# Shaping a minibinder against the molybdopterin synthase catalytic subunit

A tryptophan on an exposed strand, followed directly by a lysine and an arginine, marks this site on the catalytic subunit of molybdopterin synthase, an enzyme of molybdenum cofactor biosynthesis.

Target sequence: MAVTIRLQREDFDAGAEMARLVGGRTDIGAVVTFSGICRDHEDGRGVTAMTLEHYPGMAEDEIARHVAEAQSRWPLQGVTVIHRYGRMTPGDNIVLVVTASAHRDAAFAAAEFLMDFLKTRAPFWKREEHGGAASWVDAKESDDHAARRWTAATSGRGRR

Starting binder, 81 residues: MRTYRRRDPERGVDVELRVLEVLSERRRRVRVRIRQGGRELILDSIVRLVPGIPEEENAKYLMAVWVAEELGVPEDVPLEV

Predicted complex (target, then binder):
Amino acid sequence: MAVTIRLQREDFDAGAEMARLVGGRTDIGAVVTFSGICRDHEDGRGVTAMTLEHYPGMAEDEIARHVAEAQSRWPLQGVTVIHRYGRMTPGDNIVLVVTASAHRDAAFAAAEFLMDFLKTRAPFWKREEHGGAASWVDAKESDDHAARRWTAATSGRGRR
Amino acid sequence: MRTYRRRDPERGVDVELRVLEVLSERRRRVRVRIRQGGRELILDSIVRLVPGIPEEENAKYLMAVWVAEELGVPEDVPLEV
């Protein structure tokens, strides 16, 4: 039973990972591969980047527990889960799940089970960028700008 | 809405994460303010929380990673109340 679980910043090659899992094996009758990919929109808003982070050790442990559960539920010959973290832009790979079994129903069921976990309960914080840049500014200057806006809005009904 | 504050006295860093809007069970629109050395950085973002962890603990981890990234350090900045 081959199991690969990796958290990494680096991209991955889904075809190469599938080939590594099945290479030299003659007891695999089905392989299911799922790739999660960064999109350029979320909730009707443009997304220019997203960043995923995890608490060290926590994500690996949770993924390992779910892979073990999948192994207990279905007859699997191999499982690969690779999840990226760090900054990603639209079109970038995010996550790969590969399941291998003698039978297609087990491979599909295990892949769906793992992806349901990853989509709903995987312990990754996500933050989105929607364009626009922020930069370090003088805290005194920032306070002055805020105070002027507030004063103008208040004293004249606020609108200009 | 909830506001969370942490600090790193060694680096002279103060950070505030304010929840501006609850978009869903896991999603928040937030404003993060990081201050160091008389300078500040203010960022708005949409974040997705880790389920099963209290919002305060989620905020703690988000602030630590955000501070580390903006300051250019190789690992999470330890933050305290």

That tryptophan was target W125. The binder's fourth strand paired with the target backbone at K126, E128 and V137, while its helix lay across target W125 and R127. A model computed every structure and outcome here, and no assay measured any of them. Each design was made from the best so far, the incumbent, and compared with it.

## 1. E40V, N58F and L62F

With E40V, N58F and L62F, predicted affinity fell, and the starting design remained the incumbent. Binder E40, on the fourth strand, had hydrogen-bonded to target S142, while helix residues N58 and L62 met target W125. The new side chains could not supply those polar bonds, but the model placed the variant too uncertainly to reveal a cause.

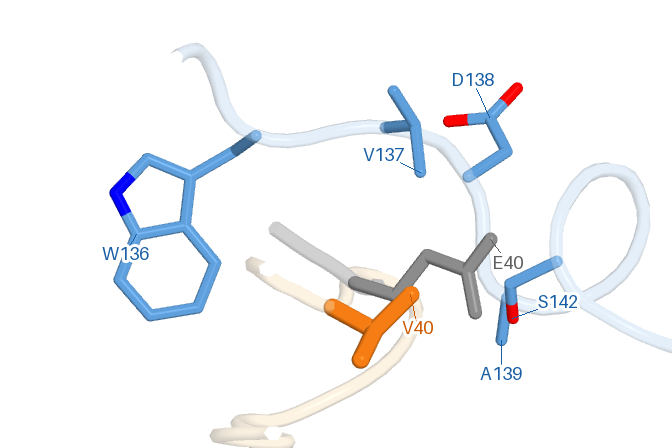
E40V beside target V137, A139 and S142, with the old side chain gray, the new one orange and target residues blue. Throughout, dashed lines are the polar contacts of just the one model drawn; the discussion ignores those that don't recur across predictions.

## 2. R48Q, V50A and V65K

Predicted affinity rose with R48Q, V50A and V65K, and this design became the incumbent. On the fourth strand, Q48 kept the backbone hydrogen bond to target K126 while removing a positive charge beside it. The smaller loop residue A50 still touched target P123 and W125, though no longer F124. On the helix, K65 brought a positive charge to target E53 and also reached W125.

Better charge matching may have outweighed the hydrogen bonds lost from binder R26 and N58, although no substitution was tested alone.

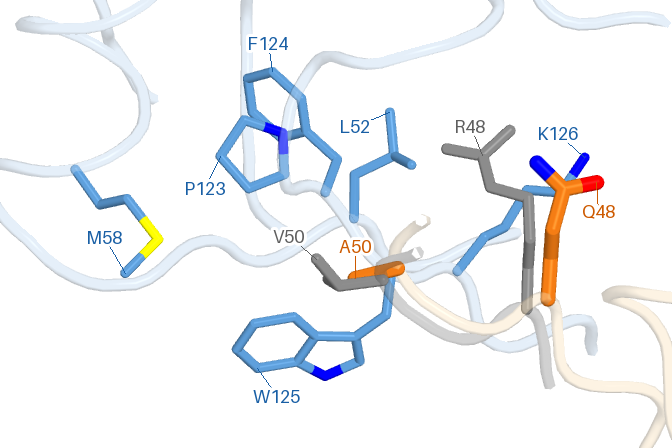
V50A and R48Q near target P123, F124, W125 and K126.

## 3. D14E

D14E left predicted affinity about the same and was not kept. Neither acid made lasting contact with the target from this second-strand position. A new contact elsewhere, between binder I53 and target Y55, brought no clear benefit.

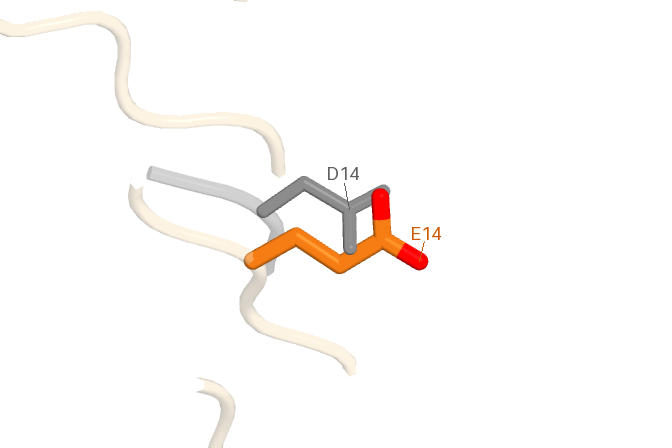
D14E, with no target residue near enough to draw.

## 4. R29Q, R39Y and L41W

The combination of R29Q, R39Y and L41W was predicted to be severely damaging and was dropped. On the fourth strand, R39 had rested against target W136, and L41 against A134, S135 and W136. Binder R29 had been near the like-charged target R45. Two aromatic rings may have crowded the W136 region, but no reliable complex emerged to confirm this.

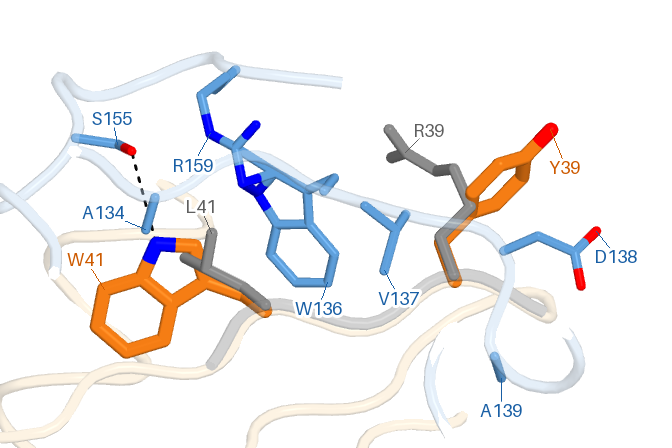
L41W and R39Y around target A134, W136 and V137.

## 5. N58S

N58S made the binder more likely to bind, by the model, and was carried forward. In the incumbent, this helix asparagine only grazed target W125. Serine sat against the tryptophan and hydrogen-bonded to it, and binder I53 also came into contact with it. A shorter polar side chain probably allowed a closer fit.

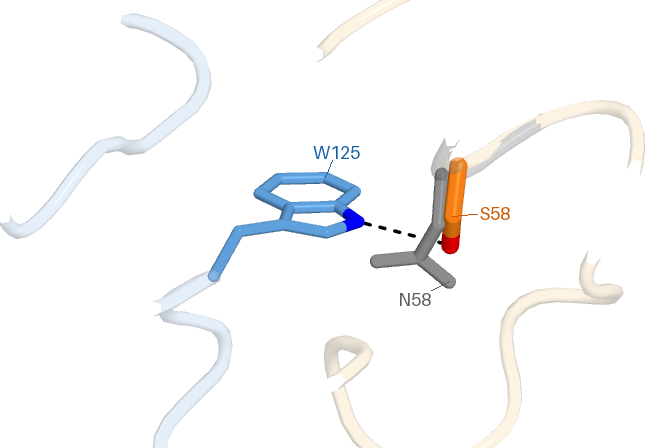
N58S next to target W125.

## 6. D14E

On the new incumbent, D14E was predicted to be tolerated, with no real change, and was again left out. The longer side chain still formed no stable contact with the target.

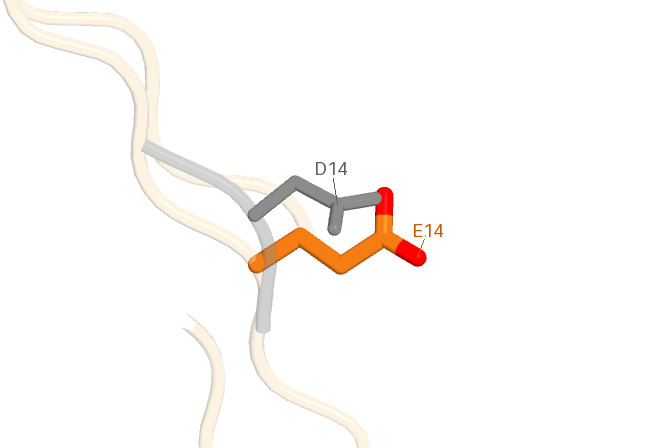
D14E, with the target too distant to appear.

## 7. D44N, I46P and E69W

Predicted affinity fell sharply with D44N, I46P and E69W, so the incumbent stood. On the helix, W69 touched target T51 and R127 but gave up glutamate's salt bridge to R127. On the fourth strand, P46 kept a backbone hydrogen bond to target E128 but lost isoleucine's contact with R45. Position 44 had no steady partner before or after. The missing salt bridge and proline's poor fit in strands were both plausible causes.

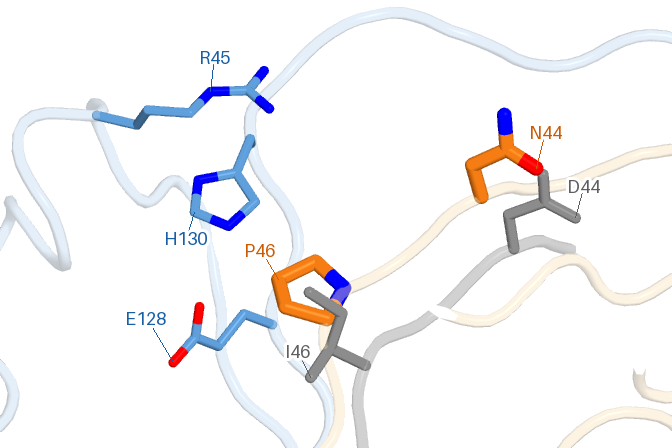
I46P and D44N near target R45, E128 and H130.

## 8. E40L

E40L left the binder less likely to bind, by the model, and was rejected. Leucine preserved the strand's backbone hydrogen bond to target V137 and its contact with A139, so the local contacts did not explain the drop. Farther away, binder E57 lost a hydrogen bond to target Y55.

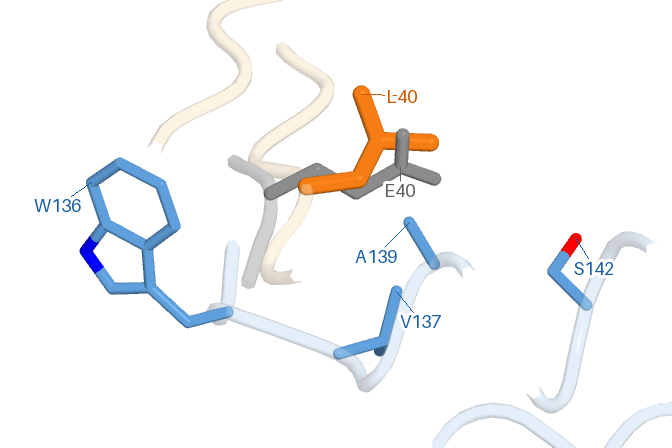
E40L beside target W136, V137, A139 and S142.

## 9. D14E, L41V and Y61F

Together, D14E, L41V and Y61F were predicted to be advantageous, giving a new incumbent. V41 covered the same target residues as leucine, A134 through W136, with a smaller side chain well suited to strands. On the helix, F61 stayed against target E53, H54, Y55 and W125 but lacked tyrosine's hydrogen bond to the H54 backbone. Binder E57 also lost its bond to target Y55.

The contacts offered no clear reason for the gain. Since D14E alone had been neutral, the other substitutions were likelier contributors.

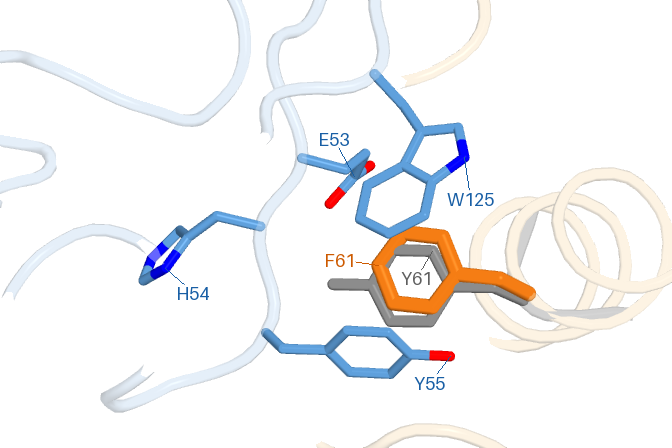
Y61F among target E53, H54, Y55 and W125.

## 10. A64R

Predicted affinity held roughly steady with A64R, which was not adopted. Neither alanine nor arginine engaged the target consistently from this helix position. Binder E75 came near the like-charged target E53 at no evident cost.

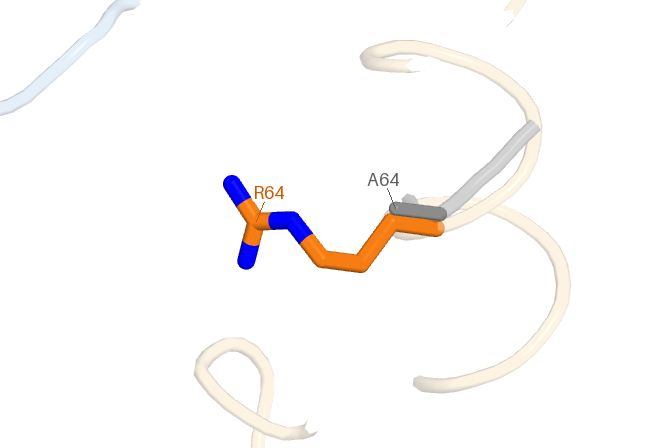
A64R, with no target residue within drawing range.

## 11. Q48R, F61Y and K65E

Q48R, F61Y and K65E made binding far less likely, by the model, and were discarded. R48 put a positive charge back beside target K126, and Y61 lacked phenylalanine's contacts with E53 and H54. E65 placed an acid beside target E53 and formed a salt bridge with R127, while binder E69 lost its own bridge to that arginine. The like-charge pairings probably contributed, though their effects were not isolated.

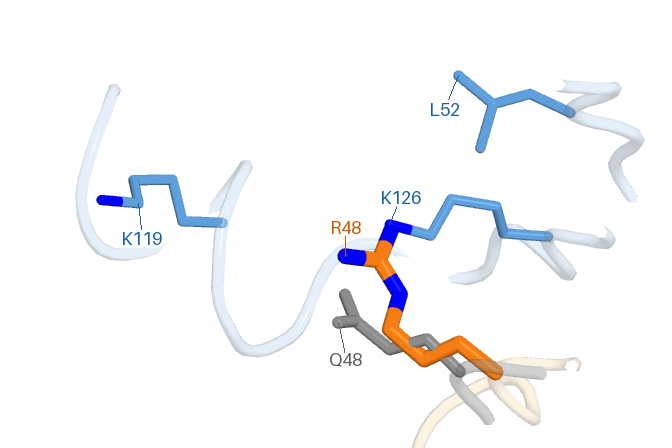
Q48R near target L52, K119 and K126.

## 12. K65Y

K65Y alone sent predicted affinity steeply down, and lysine stayed. Tyrosine still touched target E53 and added a hydrogen bond to the H54 backbone, but binder F61 lost its contact with E53. The new bond apparently could not make up for removing a positive charge near the acid, or for disturbing the neighboring ring.

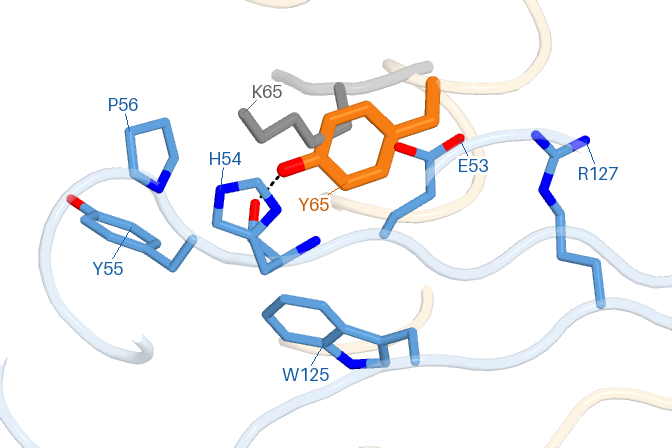
K65Y beside target E53, H54 and W125.

## 13. R27A, D44A and W66K

R27A, D44A and W66K were predicted to be highly damaging and were not kept. From the third strand, R27 had formed salt bridges with target D43 and E128. Helix residue W66 had lain against target R127, while D44 only brushed E128. The variant had no dependable placement, so lost salt bridges and a lysine repelled by R127 remained inferences.

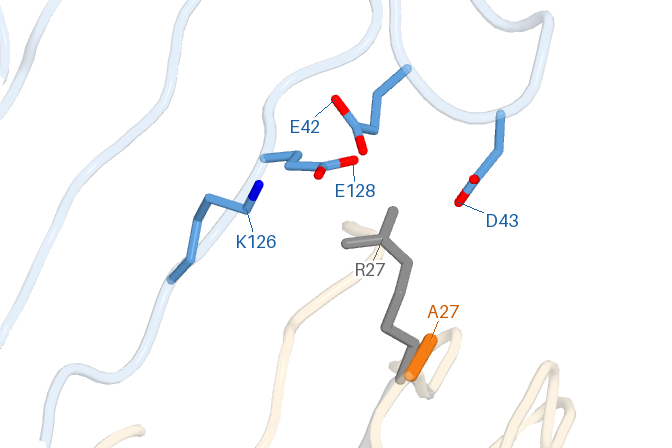
R27A, overlaid on the earlier design's pose, near target D43, K126 and E128.

## 14. I34R, L62H and K65D

A large fall in predicted affinity followed I34R, L62H and K65D, leaving the incumbent in place. Third-strand I34 had touched target W136, L62 had met W125 and R127, and K65 had lain against E53. The model could not settle on a complex. Making two hydrophobic contacts polar and setting an acid beside E53 could each have hurt.

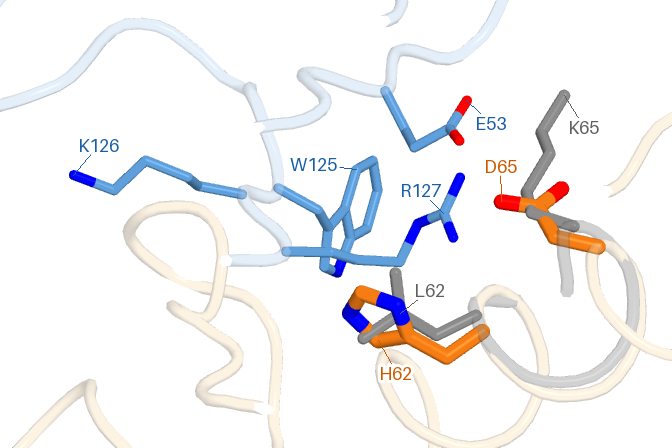
L62H and K65D, superimposed on the earlier design's pose, with target E53, W125 and R127.

## 15. A50R, L62P and E70D

The design with A50R, L62P and E70D was much less likely to bind, by the model, and was set aside. A50 had nestled against target P123 and W125, L62 had contacted W125 and R127, and helix residue E70 had only skimmed W136. Arginine may have been too large, and proline may have disrupted the helix, but the predicted arrangement was too uncertain to tell.

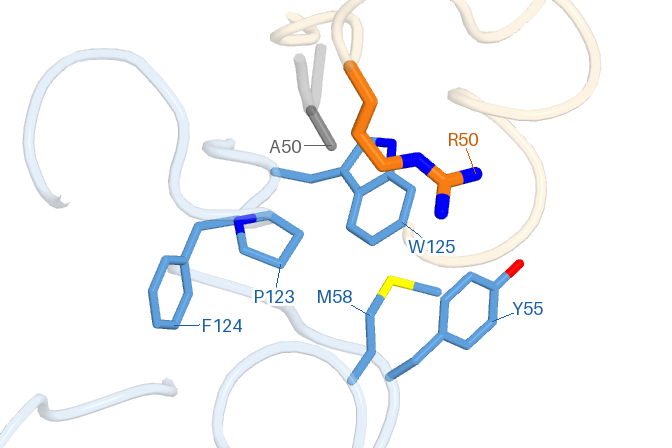
A50R, placed on the earlier design's pose, near target P123, F124 and W125.

## 16. V41F, P51V and S58M

Predicted affinity dropped heavily with V41F, P51V and S58M, and none was retained. F41 touched the same target residues as valine, while loop residue V51 kept target R121 but lost A122. M58 lacked serine's hydrogen bond to target W125, and binder L62 lost contact with that ring. Extra bulk may have spoiled the fit there, despite a new salt bridge between binder K65 and target E53.

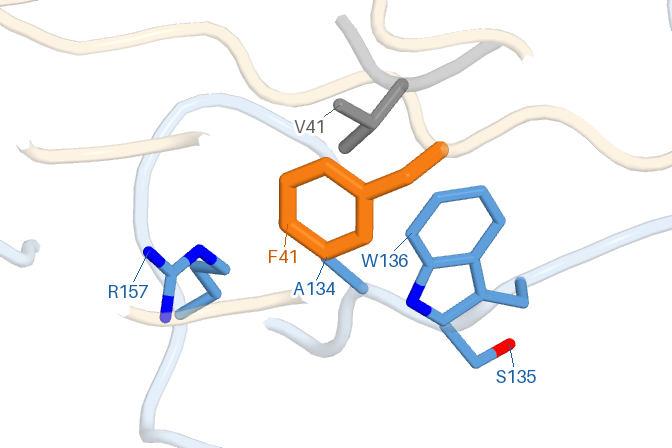
V41F against target A134, S135 and W136.

## The resulting binder

Design 9 was the best overall, carrying D14E, L41V, R48Q, V50A, N58S, Y61F and V65K. Its predicted affinity was far above that of the start, and its interface was modelled with confidence.

Final sequence: MRTYRRRDPERGVEVELRVLEVLSERRRRVRVRIRQGGREVILDSIVQLAPGIPEEESAKFLMAKWVAEELGVPEDVPLEV

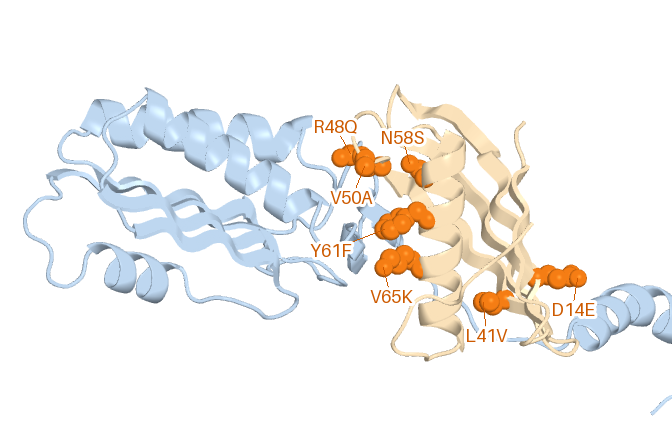
The whole final complex, with the target pale blue, the binder pale orange and side chains that differ from the start as orange spheres.

## What this target wanted from a binder

The predictions favored a binder paired to the target backbone through positions 40, 46 and 48, with a close fit around both target tryptophans. Target W125 was surrounded by the binder's small A50, small hydrogen-bonding S58, and hydrophobic I53, F61 and L62. Target W136 met the aliphatic I34, V41 and L71.

The favored charge pattern put binder R27 near target D43 and E128, E69 opposite R127, K65 beside E53, and neutral Q48 beside K126. Single substitutions supported serine over asparagine at 58, lysine over tyrosine at 65, and glutamate over leucine at 40, while the changes at 14 and 64 mattered little.

With less certainty, because these substitutions came in groups, the predictions argued against aromatics at binder position 41, bulk at 50 or 58, acids at 65, proline in the pairing strand or helix, and removing the salt bridges of R27 or E69.